The target was a DUF3617 domain-containing protein from Stenotrophomonas.

Target sequence (residues cited without a prefix): MMKTKVIAVMAAMLLLGTVQARPNAEWNLKGASRTEGKVVLTLVSKEPELTTANRQAAEQTATRQCATWGLATAELNGEIERVCDGRSRFGKCKRWQFTMPLQCNASAP

Starting antibody Fv (heavy chain H:, light chain L:, each numbered sequentially): VH: EVQLLESGGGVVQPGGSLRLSCAASGFKFDYYSLNWVRQAPGRGLEWVSAISFSGALTYYADSVKGRFTISRDNSKNTLYLQMNSLRAEDTAVYYCAKQGSLYYSRRNTWALDYWGQGTLVTVSS VL: DIVMTQSPLSLPVTPGEPASISCRSSQSLLASDGNNYLDWYLQKPGQSPQLLIYLASNRASGVPDRFSGSGSGTDFTLKISRVEAEDVGVYYCMQTLQYPRTFGQGTRLEIK

This is the structural model for those sequences.
Amino acid sequence: MMKTKVIAVMAAMLLLGTVQARPNAEWNLKGASRTEGKVVLTLVSKEPELTTANRQAAEQTATRQCATWGLATAELNGEIERVCDGRSRFGKCKRWQFTMPLQCNASAP
Amino acid sequence: EVQLLESGGGVVQPGGSLRLSCAASGFKFDYYSLNWVRQAPGRGLEWVSAISFSGALTYYADSVKGRFTISRDNSKNTLYLQMNSLRAEDTAVYYCAKQGSLYYSRRNTWALDYWGQGTLVTVSS
Amino acid sequence: DIVMTQSPLSLPVTPGEPASISCRSSQSLLASDGNNYLDWYLQKPGQSPQLLIYLASNRASGVPDRFSGSGSGTDFTLKISRVEAEDVGVYYCMQTLQYPRTFGQGTRLEIK
Repeated sequence: MMKTKVIAVMAAMLLLGTVQARPNAEWNLKGASRTEGKVVLTLVSKEPELTTANRQAAEQTATRQCATWGLATAELNGEIERVCDGRSRFGKCKRWQFTMPLQCNASAP
Repeated sequence: EVQLLESGGGVVQPGGSLRLSCAASGFKFDYYSLNWVRQAPGRGLEWVSAISFSGALTYYADSVKGRFTISRDNSKNTLYLQMNSLRAEDTAVYYCAKQGSLYYSRRNTWALDYWGQGTLVTVSS
Repeated sequence: DIVMTQSPLSLPVTPGEPASISCRSSQSLLASDGNNYLDWYLQKPGQSPQLLIYLASNRASGVPDRFSGSGSGTDFTLKISRVEAEDVGVYYCMQTLQYPRTFGQGTRLEIK
């Protein structure tokens, strides 16, 4: 009885088209190498620059991946690349893809 | 040219507070972890604290946990150390140090490759 | 905490002669990637520390080739093949395997 009403309320909220803020900080795992301890993350954003929150989320995401391999925290391992991922009809960039290369710290034996 | 410039040192009473700053230039500040290292007069080096490149992770020596807070403002290229509940044993020169570049090595390195000139903190009654 | 122990604590040398400084850790610094997480620093009189050697054996940029590092596990050595007057200062080893980072006590190198 309670679960059915909760489901209906949740469905109604979704059907009312409440704007859900898409998290710009949700990094996707583009590449991973357990043997090298390398993690490559990508983020598509409507903003032309990474925020502090974006950078912290990337570090935490890569560090969680490092932990699944028994490795320590992640550090940047190269340049953060930004490329245009979508343009307006006038050719102005409206969406950017960021690529962040990270390296897991070694763990103690 | 990498430069690190500490400031904010001075004389303070036991139990007092002080905030150190480290102004950085000549490198991509938000790419690197940063460290505070101190040296009591006539003594050896002691690692104090580190903060990750994004600021998401912080680490402290046991001697300063709960009293010191490391932070960074990547928009100002500045590292901070907030020191509270200061004790006589906190008297030292405090160095800001940059953690090494992975770009110039095929290996992971966490060495402190550049150091500031240091700022003196004296805790005296 | 990993305790780092240096010897000797004082090292008087004659210019032109070799010098050797030992650093021992309370546990192995050999990590899963095959590297030893041990650095060497020099603090010249009145100056900030400077990096000499990283990952036990790699010279930092601009460090003369008379400096060399060796060792693995718990025992590490810094060698200076021919000591020069500019090498005077205090030498520190530091482990970077884990937090907290820890230094040795320092070895003061002096000219006789």

All structures and outcomes here were computed, and none was measured.

## Step 1: H:S54, H:Q99 and L:S32

The first variant combined H:S54→V, H:Q99→E and L:S32→K. H:S54 had rested against the target helix at R55, Q56 and E59, hydrogen-bonding to the latter two. H:Q99 had hydrogen-bonded to E75, and L:S32 had paired backbones with S107.

Bearing these substitutions, the binder was predicted to bind far less strongly, so the starting design remained the baseline. No reliable pose emerged. Losing a hydroxyl at E59 and placing an acid beside E75 were both plausible causes.

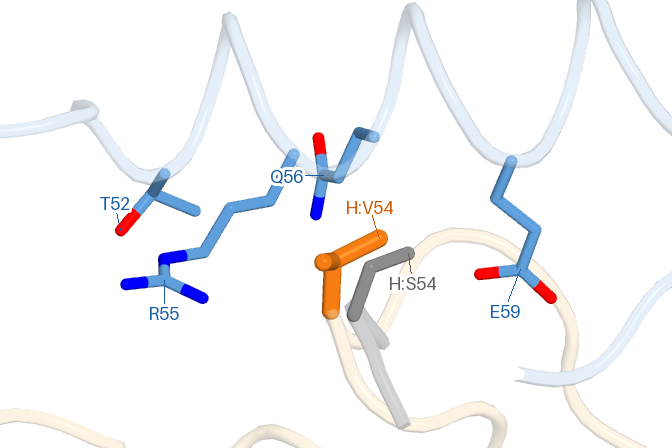
H:S54→V overlaid on the earlier pose near R55, Q56 and E59, with the old side chain gray, the new one orange and target residues blue. Here and below, any dashes link polar atoms that lie close in one sampled model; a bond that most other predictions lack is treated as absent in the text.

## Step 2: H:S52

H:S52→T added a methyl group to a serine that hydrogen-bonded to E59. The computed result was weaker binding, and serine stayed.

Threonine kept the bond and packed against E59, while H:F53 gained contact with M100. However, H:Y31 lost its hydrogen bond to E79, and L:D33 its packing against A106. The extra bulk may have nudged the whole interface.

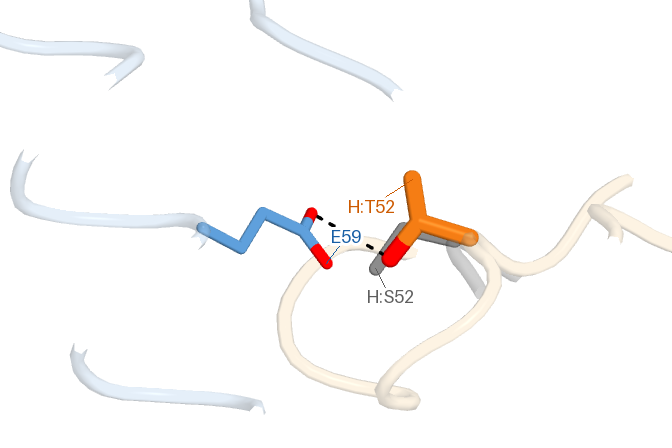
H:S52→T beside target E59.

## Step 3: H:S54, H:Q99 and L:S32

H:S54→A, H:Q99→D and L:S32→G revisited the residues contacting the helix, E75 and S107, respectively. Owing to these mutations, the modelled complex weakened greatly, and they were dropped.

The binder could not be placed with confidence. As in step 1, a hydroxyl had gone and an acid had arrived near E75, though neither change was tested alone.

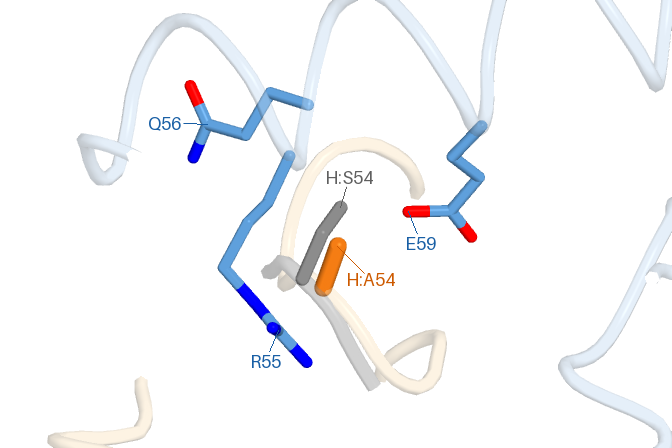
H:S54→A with target R55, Q56 and E59.

## Step 4: H:W110

H:W110→N replaced a CDR-H3 tryptophan that packed against N105 and hydrogen-bonded to it. Under this mutation, predicted affinity moved upward, and the variant became the baseline.

Asparagine only grazed E75 and N105, so the contacts did not explain the gain. Perhaps the bulky indole had been awkward to accommodate.

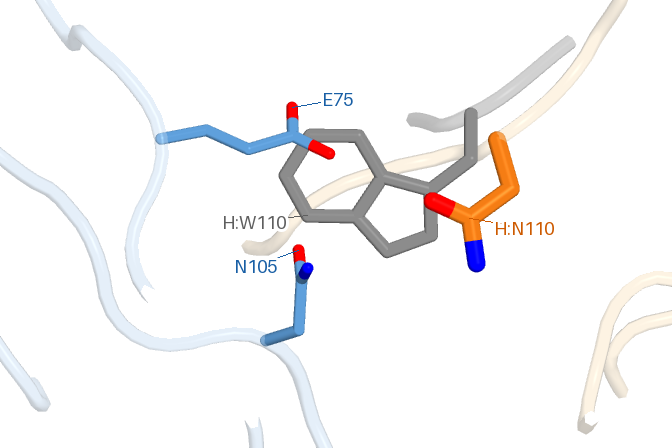
H:W110→N with target E75 and N105.

## Step 5: L:L97

L:L97→E put a charge in place of a CDR-L3 leucine lying against the target's C-terminal tail. Judged against the baseline, the variant's predicted hold was far looser, and leucine was retained.

There was no dependable pose to inspect. The small, uncharged side chains of the tail probably offered little compensation for stripping water from a carboxylate.

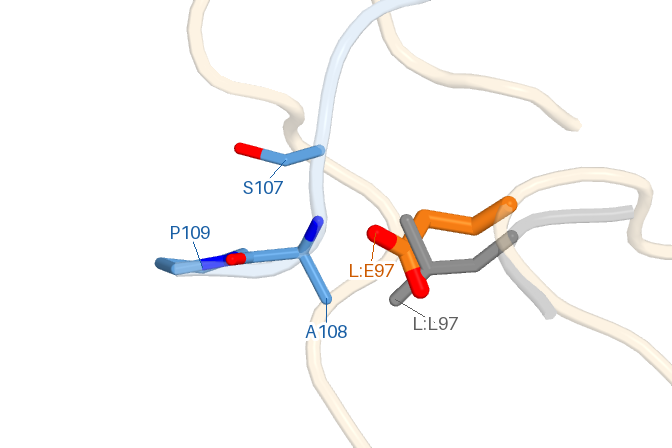
L:L97→E near target S107, A108 and P109.

## Step 6: H:S52

H:S52→F exchanged the serine bonded to E59 for an aromatic residue. This variant was predicted to bind much worse and was set aside.

No convincing pose formed. Phenylalanine could not supply the hydrogen bond, and since even threonine had hurt, space here was probably tight.

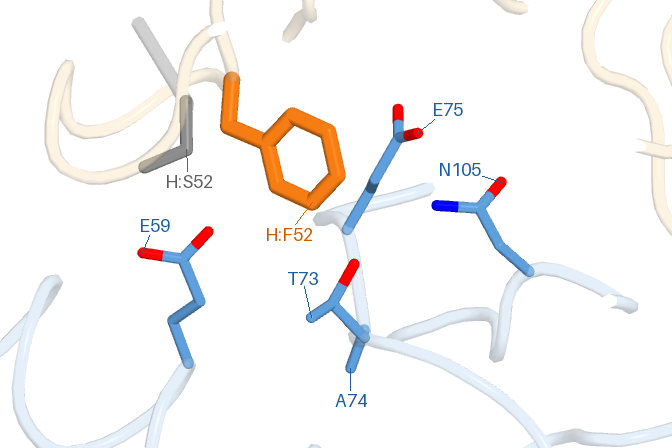
H:S52→F among target E59, T73, A74 and E75.

## Step 7: H:R106, L:L30 and L:Y37

H:R106→Y, L:L30→M and L:Y37→W came together. H:R106 had merely brushed Q103, as L:L30 had P109, while L:Y37 packed against A106. With these substitutions, the binder was expected to bind less strongly, and the baseline stood.

H:Y106 skimmed N77, L:M30 remained marginal at P109, and L:W37 still met A106. Such similar contacts left the loss unexplained.

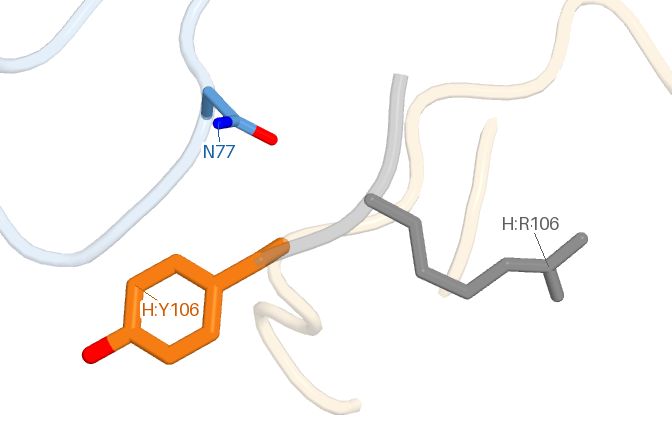
H:R106→Y near target N77, with the old binder overlaid on the new pose.

## Step 8: H:D30, H:F53 and L:A31

Next came H:D30→E, H:F53→N and L:A31→R. H:D30 had formed a salt bridge with R55, H:F53 had nestled among E59, E75, L76 and L102, and L:A31 had lightly touched the tail. The calculation gave much weaker binding, so none was kept.

The pose was uncertain. Trading a ring that packed against two leucines for a small amide seemed the likeliest cost, although the other mutations could have contributed.

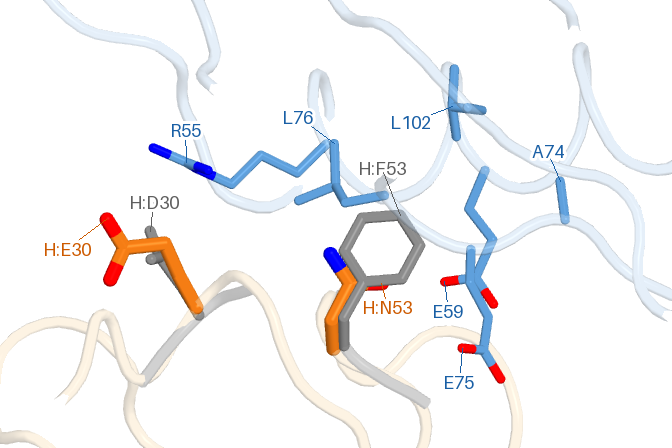
H:F53→N and H:D30→E overlaid on the earlier pose near target R55, E59, L76 and L102.

## Step 9: H:L57, H:Y103 and L:S32

This step combined H:L57→N, H:Y103→F and L:S32→T. H:L57 had leaned on E59 and T73, H:Y103 had scarcely reached N77, and L:S32 had hydrogen-bonded to the S107 backbone. Owing to the three together, the modelled complex strengthened, and all joined H:W110→N in the baseline.

H:N57 hydrogen-bonded to E59, which H:A56 now also contacted. H:F103 settled against N77 and G78, and L:T32 kept the S107 bonds while reaching P109. An amide plausibly suited the carboxylate better than leucine had, and the added packing may have helped, but the credit could not be divided.

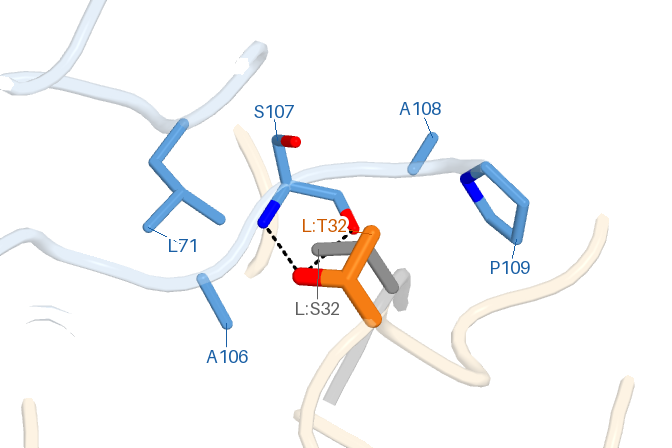
L:S32→T beside target A106, S107, A108 and P109.

## Step 10: H:Y31, H:F53 and H:N110

H:Y31→V, H:F53→V and H:N110→V introduced three valines. H:Y31 had packed against L76, E79 and I80, hydrogen-bonding to E79 and the I80 backbone. H:F53 had covered the neighbouring leucine patch, while H:N110 hardly touched the target.

Under these mutations, predicted affinity fell steeply, leaving the baseline unchanged. No pose was trustworthy, but valine presumably lacked the reach of either ring and could not replace the tyrosine hydroxyl.

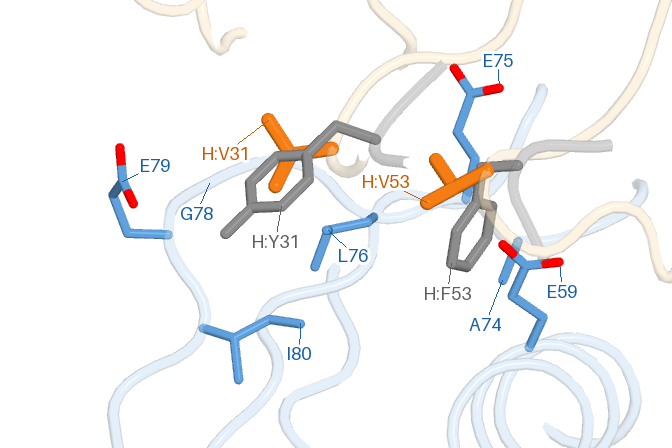
H:Y31→V and H:F53→V with target E59, L76, E79 and I80.

## Step 11: H:G55, H:L102 and L:D33

The mutations were H:G55→V, H:L102→T and L:D33→E. H:G55 had grazed Q56 and E59, H:L102 by now had no consistent contact, and L:D33 had rested on A106. Relative to the baseline, the computed hold was far looser, and the set was discarded.

With no reliable pose, the cause stayed unclear. Replacing glycine may have strained the CDR-H2 turn facing E59.

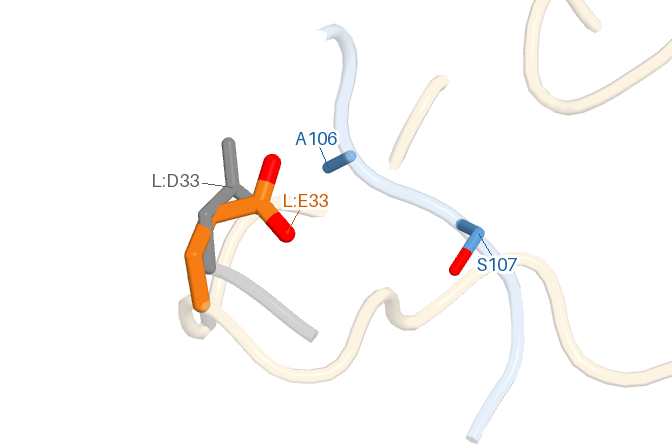
L:D33→E overlaid on the earlier pose beside target A106 and S107.

## Step 12: H:F53

H:F53→R changed only the ring lying among E59, E75, L76 and L102. The variant was predicted to bind much worse, and phenylalanine stayed.

No well-defined complex emerged. Although two glutamates lay nearby, the position apparently needed nonpolar packing more than a complementary charge.

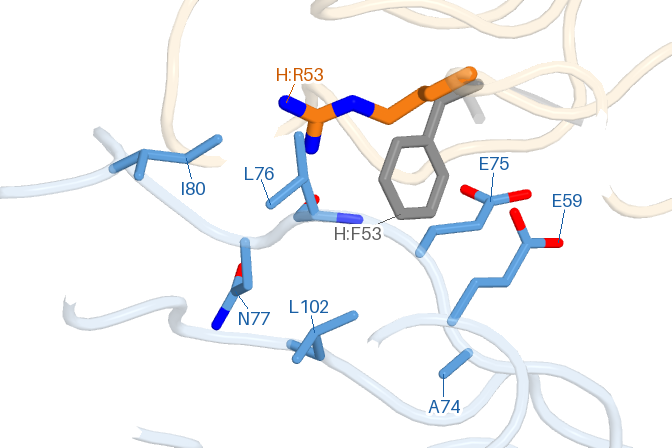
H:F53→R overlaid on the earlier pose among target E59, E75, L76 and L102.

## Step 13: H:Y31, H:F53 and L:T32

H:Y31→H, H:F53→Y and L:T32→N altered both rings contacting L76 and the threonine at S107 and P109. Bearing these substitutions, the binder was modelled as binding far less strongly, and none carried forward.

Its placement was unresolved. Histidine may have been too short for tyrosine's hydrogen bonds, or the new hydroxyl unwelcome near the leucines. The light-chain mutation could also have mattered.

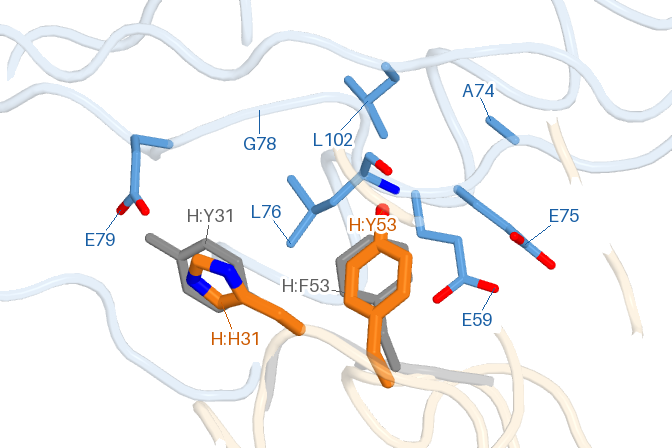
H:F53→Y and H:Y31→H overlaid on the earlier pose near target E59, L76, E79 and L102.

## Step 14: H:S54

H:S54→P replaced a serine that hydrogen-bonded to Q56 and E59 through its backbone and to E59 through its hydroxyl. Computed binding was much weaker, so the baseline held.

No credible pose resulted. Proline lacks both the hydroxyl and a backbone NH, so it probably disrupted this network.

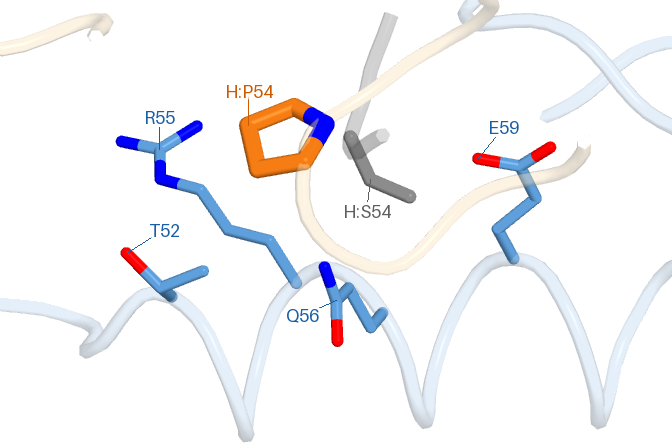
H:S54→P overlaid on the earlier pose beside target R55, Q56 and E59.

## Step 15: H:Y31, H:F53 and L:L97

H:Y31→H, H:F53→I and L:L97→A changed the two rings at L76 and the leucine now resting against S107. Owing to this combination, the predicted complex weakened sharply, and it was not adopted.

The pose was again uncertain. Smaller side chains may have cost packing at both the leucine patch and the tail.

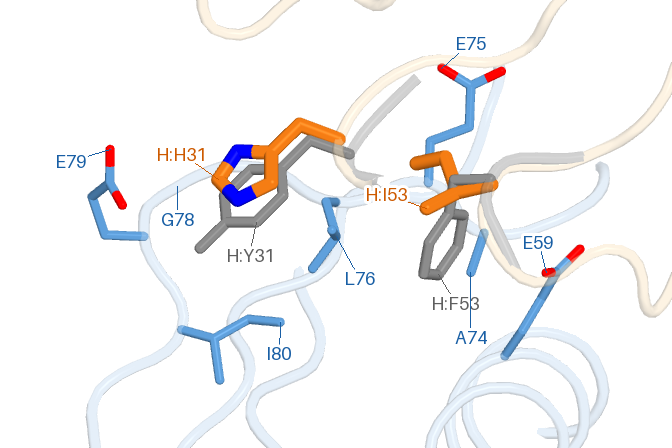
H:Y31→H and H:F53→I overlaid on the earlier pose near target E59, L76, E79 and I80.

## What the predictions favored

The best design came from step 9 and carried H:L57→N, H:Y103→F, H:W110→N and L:S32→T. Its predicted binding was far better than the starting design's, with moderate confidence in the interface.

Final sequence: VH: EVQLLESGGGVVQPGGSLRLSCAASGFKFDYYSLNWVRQAPGRGLEWVSAISFSGANTYYADSVKGRFTISRDNSKNTLYLQMNSLRAEDTAVYYCAKQGSLFYSRRNTNALDYWGQGTLVTVSS VL: DIVMTQSPLSLPVTPGEPASISCRSSQSLLATDGNNYLDWYLQKPGQSPQLLIYLASNRASGVPDRFSGSGSGTDFTLKISRVEAEDVGVYYCMQTLQYPRTFGQGTRLEIK

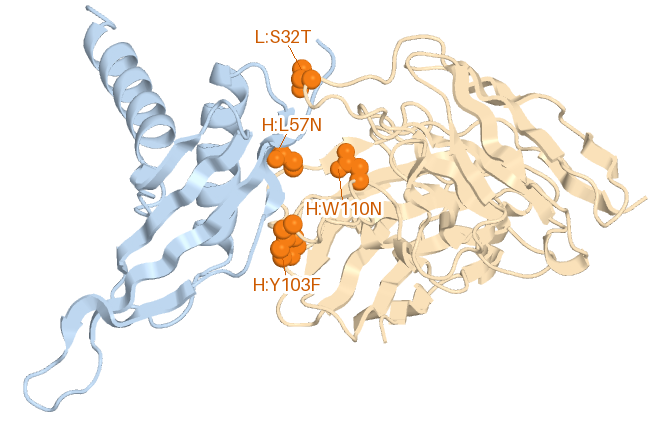
The final complex, with the target pale blue, the binder pale orange and the mutated side chains as orange spheres.

At the target helix, the predictions favored compact hydrogen-bond donors around E59: H:S52, H:S54 and, with less direct evidence, H:N57. Around L76 they favored aromatic packing, with nonpolar H:F53 reaching L102 and H:Y31 bonding to E79 and I80. Salt bridges from H:K28 to E79 and H:D30 to R55 flanked these contacts, and neutral H:Q99 bonded to E75.

In CDR-H3, asparagine was preferred to H:W110, and H:F103 packed against N77 and G78 as part of a favorable combination. The light chain held the tail through backbone bonds from L:T32 and packing by L:D33, L:Y37 and L:L97.

Single mutations argued against extra bulk at H:S52, arginine at H:F53, proline at H:S54 and glutamate at L:L97. An acid at H:Q99 or a smaller residue at H:Y31 also looked risky in the predictions, though these were only tried alongside other mutations.